How does a small protein grip a sheet covered in serine, threonine and asparagine? These short polar side chains offer hydrogen bonds, but water competes for each one, and they present little greasy surface to bury. That is the problem at this site on an FxDxF family PEP-CTERM protein from Sphingomonas.

Target sequence: MTNVLRFAAALALSTGLATGASAAVITPQIDGNAGSFANPTVQCTPTVNSCPSGQSFTDTVTFTTPTGYNSVSSILNSTYNTSNPLTNLNFNSVVLNNSVSNYSFNIANGVFDSASREMIPLIANATNVLTINGTTFGDASYSGTLSFGATPAVPEPATWALMLLGFGAVGFSMRRRNSQQLLTQMA

Starting minibinder, 64 residues: DYSIYKGEAEVEVGDDIFLVKQYMFALKSEKESEKIFKKNIKLMFANKKKYKIKYIKFKKIKKQ

Modelled complex:
Amino acid sequence: MTNVLRFAAALALSTGLATGASAAVITPQIDGNAGSFANPTVQCTPTVNSCPSGQSFTDTVTFTTPTGYNSVSSILNSTYNTSNPLTNLNFNSVVLNNSVSNYSFNIANGVFDSASREMIPLIANATNVLTINGTTFGDASYSGTLSFGATPAVPEPATWALMLLGFGAVGFSMRRRNSQQLLTQMA
Amino acid sequence: DYSIYKGEAEVEVGDDIFLVKQYMFALKSEKESEKIFKKNIKLMFANKKKYKIKYIKFKKIKKQ
Repeated sequence: MTNVLRFAAALALSTGLATGASAAVITPQIDGNAGSFANPTVQCTPTVNSCPSGQSFTDTVTFTTPTGYNSVSSILNSTYNTSNPLTNLNFNSVVLNNSVSNYSFNIANGVFDSASREMIPLIANATNVLTINGTTFGDASYSGTLSFGATPAVPEPATWALMLLGFGAVGFSMRRRNSQQLLTQMA
Repeated sequence: DYSIYKGEAEVEVGDDIFLVKQYMFALKSEKESEKIFKKNIKLMFANKKKYKIKYIKFKKIKKQ
């Protein structure tokens, strides 16, 4: 057994009701080729301002691919409370699912915490879900941007090959001229 | 390489001073990016009854 508090605490721990990790579901504000989103309250539950051991959170940002775009670049940044520096947050994992594949962000935690990934492909009219996993130590918030692009296929291999062929041809032609000039000087 | 905008702000909430630093990929519009940065500050502090923006700086940088 079990006590009354253990029963309620076990439900809170297992179901996350009273300690229910703040699982924000965020709809970004999208205008043209840019979007923005934020979570102003990544707090510890039930304690709002400080939890020195840290508490995990999972937020999602959901959006439909805006018409006319086929890629997104995104950066998330957290705030830093200089008066209480132990109450910031860290990003642990940030992943965008574009309805087909997962794209993990590059995480940099430090004084300022950030997560970023550029040129993630998007599927037309698809639902995209950005999942943000992190640890909060109290009074923290974060924001992010979505920068949509219409990136054409890069013809890099063909362009490289043409450049290499062009340089090789010029070099070969110069070698032949030098050989012919030797002939005329010794006569 | 690509251009990035960098936004910086100090926000006072009671006796606390928060630093905000936000990077954004530059596609076409610096004006839109600056509007987004200011909007993001409002969103990040939306749960505070009073806050004061003490300082805003927004500039384009060439490389990450």

Every structure and outcome here is a computed prediction, untested by experiment.

The binder's second strand pairs with the backbone of target Y80 and T82, while its first helix lies across target A38, Y142 and S143. Each step mutates the current lead, the best design so far.

The first step combines D15N, in a loop, with M24Q, in the strand, and scores above the start, becoming the current lead. Position 15 only grazes target S83 either way. Methionine packs against target T145, whereas glutamine just brushes it and I75. A polar side chain may suit this surface, but the two mutations' effects cannot be separated.

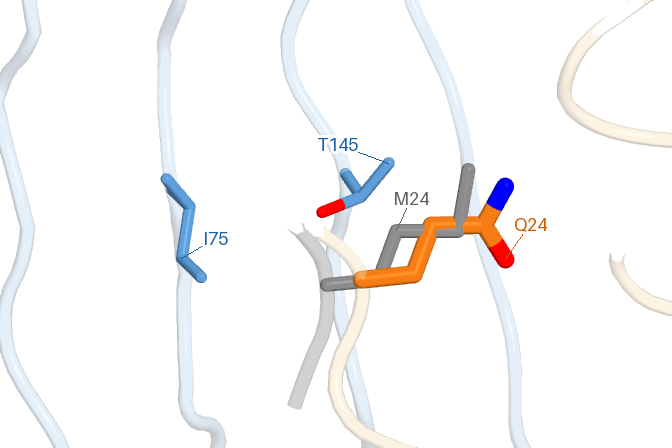
M24Q beside target I75 and T145, with the old side chain gray, the new one orange and target residues blue. Dashes in these pictures mark polar contacts in a single prediction; the discussion ignores those that don't recur across predictions.

With N15L and N40S, the modelled interface deteriorates sharply. Leucine finds no lasting partner, and the shorter serine in the helix loses asparagine's hydrogen bond to target S36. Binder D16 also lets go of target N81 and S83. Either mutation could be responsible.

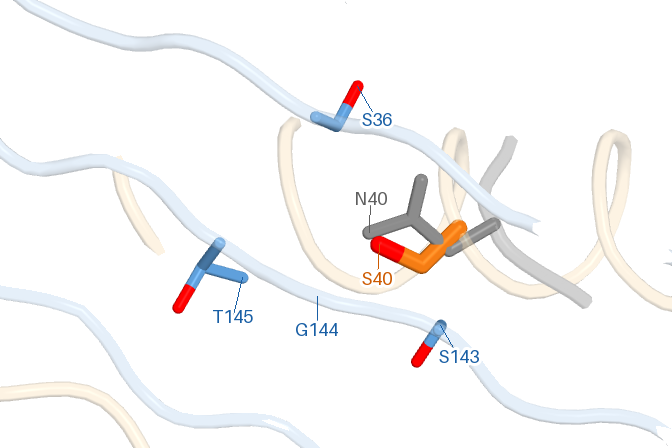
N40S with target S36, S143 and T145.

D16H, in the strand, is predicted to bind worse. Histidine keeps the hydrogen bond to target N81 and the contact with S83, but no longer packs against N81. The compact aspartate may fit this loop more closely than a ring.

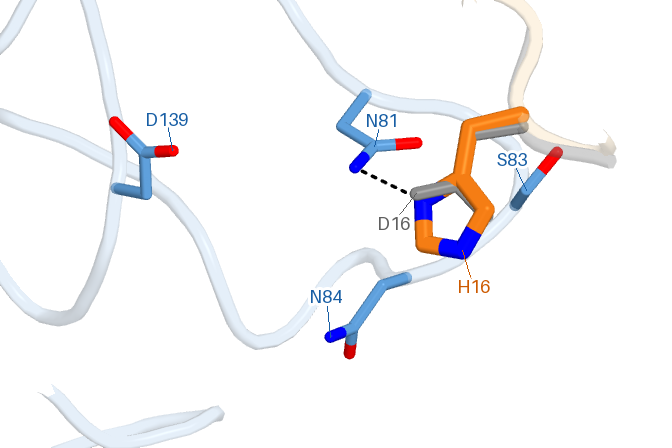
D16H near target N81, S83 and N84.

F25V, farther along the strand, scores below the current lead. Phenylalanine spreads over target S73, S74, I75, E118 and S147, while valine makes only a backbone hydrogen bond to S147. The small branched side chain presumably cannot span the patch.

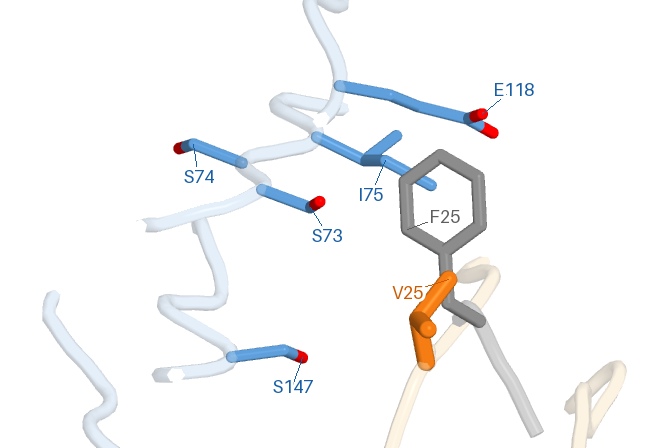
F25V against target S73, S74, I75, E118 and S147.

The modelled interface deteriorates with L19P. Leucine pairs its backbone with target Y80 and rests against Y80, T82 and F112. Proline exchanges all this for a backbone hydrogen bond to target T79, and binder I17 stops pairing with target T82. Having no amide hydrogen, proline probably disrupts the strand pairing.

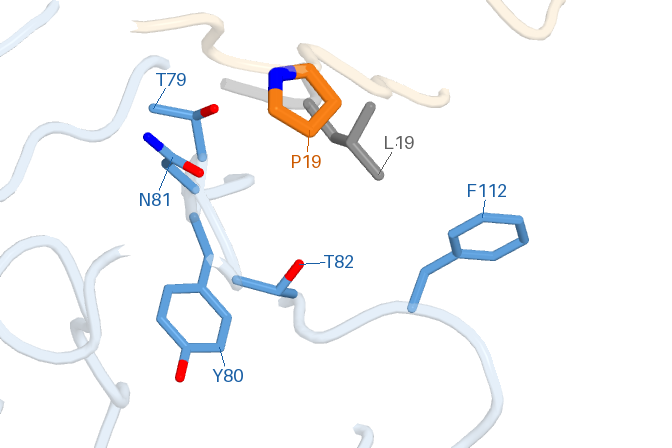
L19P alongside target T79, Y80, T82 and F112.

D16E and A26S, both in the strand, leave predicted binding about the same and are not kept. The longer glutamate stays against target S83 but hydrogen-bonds to N84 instead of N81, plausibly an even trade. Serine merely skims target S147.

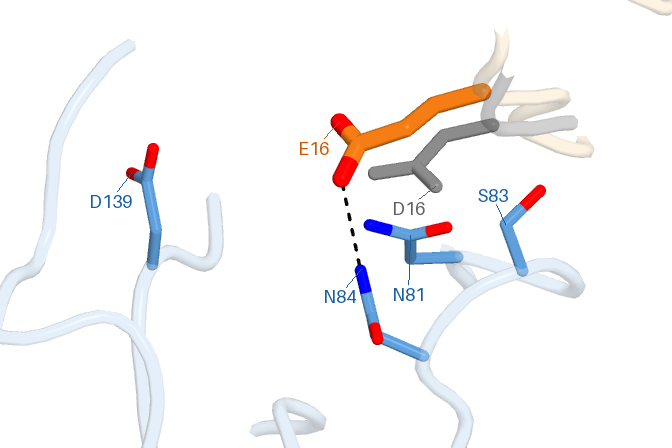
D16E with target N81, S83 and N84.

F45Y, in the helix, scores far below the current lead. Packing against target T79 dwindles to glancing contact with T79 and S141, while binder M44 and N47 lose their packing on target Y142 and P40, respectively. The added hydroxyl may unsettle this end of the helix.

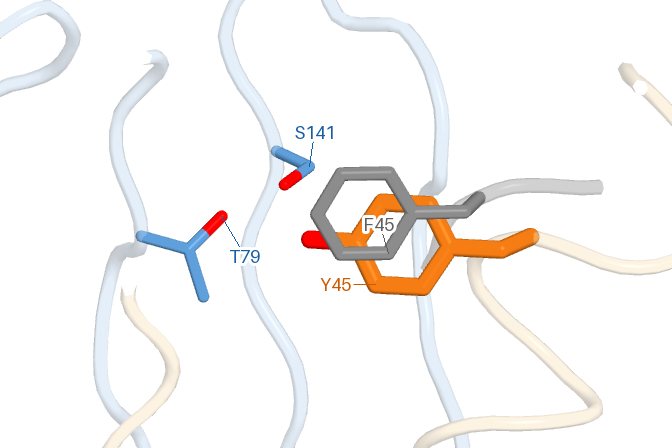
F45Y beside target T79 and S141.

Next door, M44Q is predicted to bind worse. Both residues hydrogen-bond to target S141 and lie against Y142 and S143, so the local contacts explain little. Burying an amide may cost more than burying methionine's thioether.

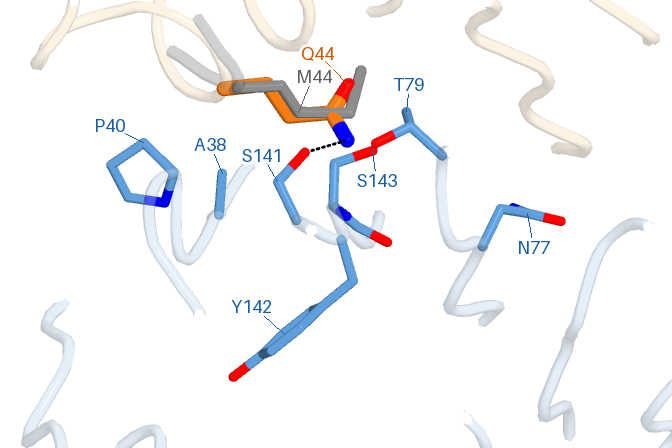
M44Q among target S141, Y142 and S143.

Pairing K21H in the strand with K63R near the C-terminus makes no appreciable difference, and the current lead stands. Histidine leans on target F112 as lysine does, and arginine preserves the salt bridge to target E118.

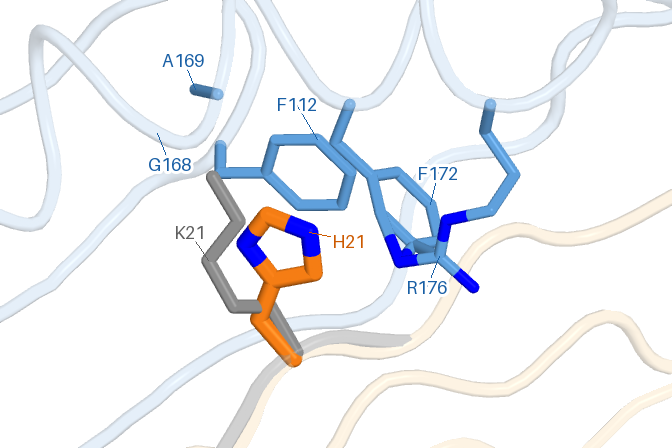
K21H near target F112, with the old binder superimposed on the new pose.

The helix mutations I36M and M44I together score below the current lead. The new methionine sits more snugly on target A34. Isoleucine touches target T79 and S143 but gives up Y142 and the backbone hydrogen bond to S141, and binder F45 comes away from target T79. Branching near the backbone may be awkward in this helix, though neither mutation is tested alone.

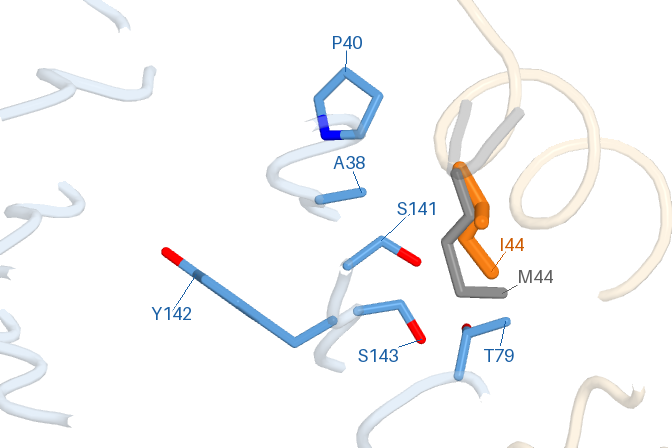
M44I with target T79, S141, Y142 and S143.

With F18Y in the strand and L27R in the following loop, the modelled interface improves, and both are carried forward. Tyrosine keeps the ring against target N81 and adds a hydrogen bond to it. Where leucine rests on target N33 and S147, arginine hydrogen-bonds to the side chain and backbone of S147 and extends along F148 and G149. Each combines packing with polar bonding, which seems well matched to this surface.

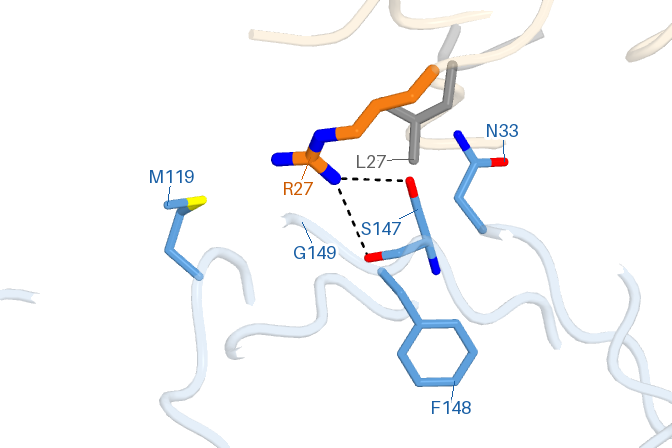
L27R beside target N33, S147, F148 and G149.

Y2L, near the N-terminus, together with F25M is predicted to bind worse. Leucine touches target S73 but forfeits tyrosine's hydrogen bond and packing with E118. Methionine covers part of phenylalanine's patch, missing target S74 and S116. Binder R27 also loses its hydrogen bonds to target S147, so the damage may extend beyond the mutated positions.

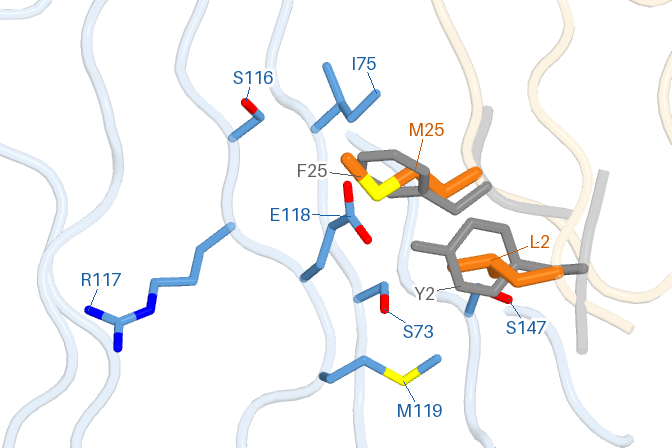
F25M and Y2L near target S73, I75, S116 and E118.

Combining N15E with F45Y scores below the current lead. Glutamate, like asparagine, hardly reaches target S83. Tyrosine brushes target P40 and T79, and binder R27 loses its bond to the backbone of target S147. These are modest changes, but the earlier result for F45Y alone makes tyrosine the likelier cause.

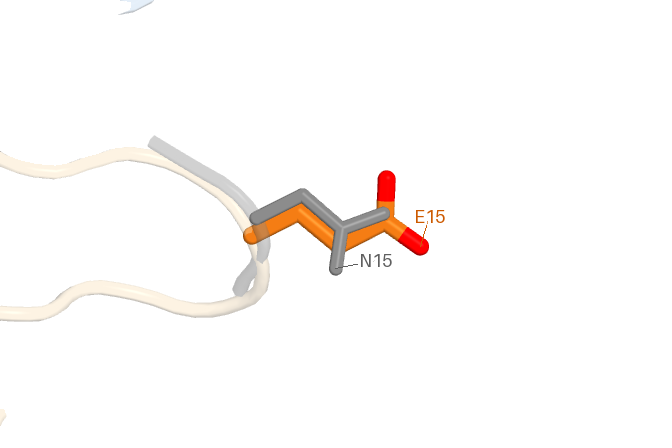
N15E, with no target residue near enough to be drawn.

Under Y18F and R27K, the modelled interface deteriorates. Removing the hydroxyl removes the hydrogen bond to target N81. Lysine keeps the positive charge but only skirts target S147, F148 and G149, suggesting that arginine's contacts depend on its reach and its guanidinium group. The two losses remain entangled.

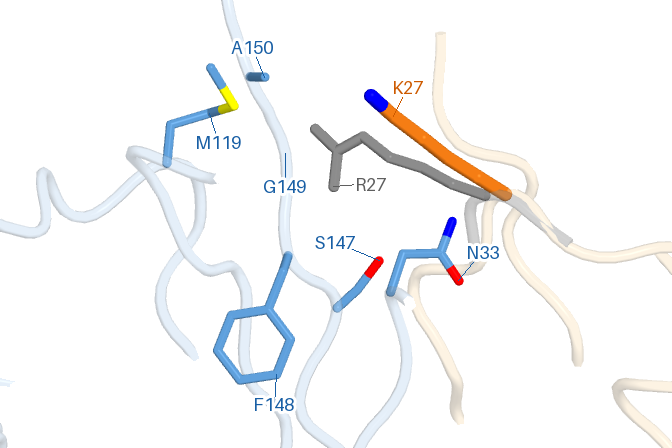
R27K with target N33, S147, F148 and G149.

Y18W with the helix mutation K39R scores about level with the current lead, and neither is retained. Tryptophan trades the hydrogen bond to target N81 for broader packing over T79, N81 and D139. Arginine moves lysine's hydrogen bond from target Q29 to S36. Gains and losses may cancel.

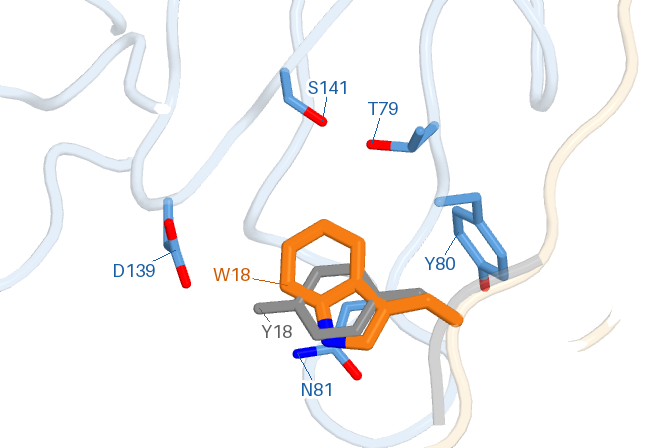
Y18W against target T79, N81 and D139.

Q22F, in the strand, is predicted to bind better and becomes the current lead. Glutamine's hydrogen bond to target S143 goes, but the ring keeps contact with T145 and adds N77, while binder N40 takes up a hydrogen bond to target S143. The design apparently covers more of the sheet without leaving that serine unpartnered.

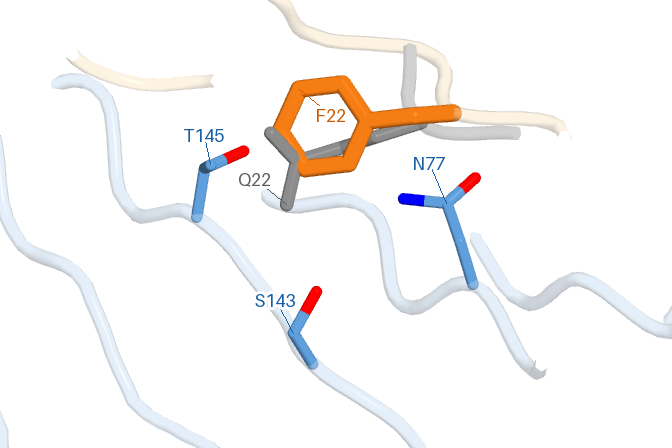
Q22F over target N77, S143 and T145.

Q24W and R27E together score far below the current lead. Tryptophan reaches beyond target T145 to A34 and L146, but glutamate loses arginine's hydrogen bonds and packing, keeping only a faint contact with target N33. The binder shifts, breaking hydrogen bonds to target N77 and N81. Added bulk, the loss of arginine's donors, or both could be responsible.

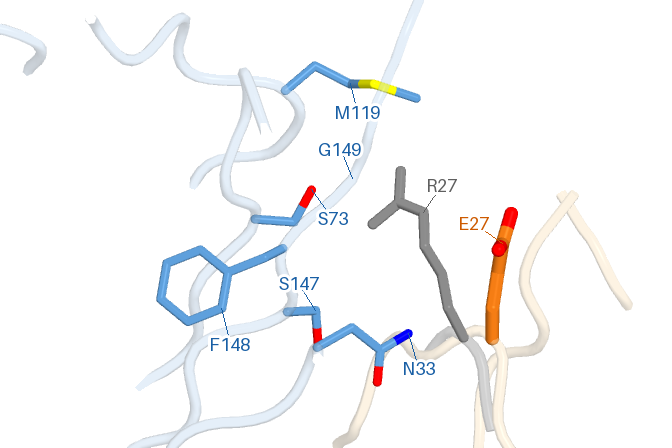
R27E near target N33, S147, F148 and G149.

The best design overall carries D15N, F18Y, Q22F, M24Q and L27R. It is predicted to bind far better than the start, and its interface is modelled with confidence.

Final sequence: DYSIYKGEAEVEVGNDIYLVKFYQFARKSEKESEKIFKKNIKLMFANKKKYKIKYIKFKKIKKQ

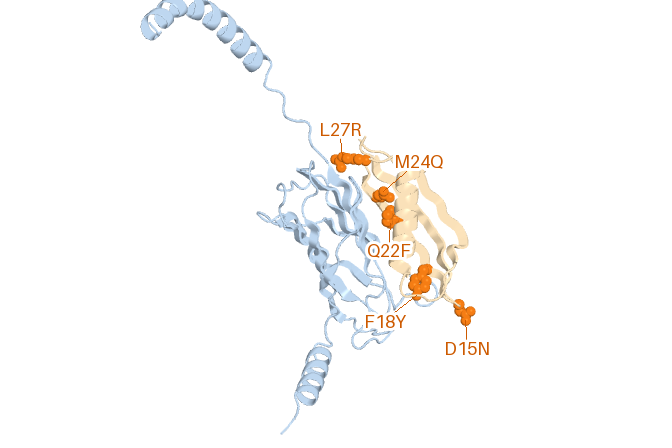
The final complex, with the target pale blue, the binder pale orange and side chains that differ from the start as orange spheres.

The predictions favor a binder whose strand pairs with target Y80 and T82 through L19 and I17, and which lays aromatic rings over the short side chains nearby: F22 on target N77 and T145, and F25 on the patch around target I75. At either end they favor residues that both pack and hydrogen-bond, with D16 and Y18 at target N81 and R27 at target S147, although Y18 and R27 are only shown to help as a pair. On the helix, they prefer methionine at 44 and phenylalanine at 45, and probably asparagine at 40 to reach target S36. Binder positions 21 and 63 appear to tolerate substitutions that preserve their contacts.

They argue against proline in the paired strand, histidine at 16, a smaller side chain at 25, glutamine at 44 and tyrosine at 45. Less certainly, because the evidence comes from paired mutations, they also disfavor isoleucine at 44, tryptophan at 24, and lysine or glutamate at 27.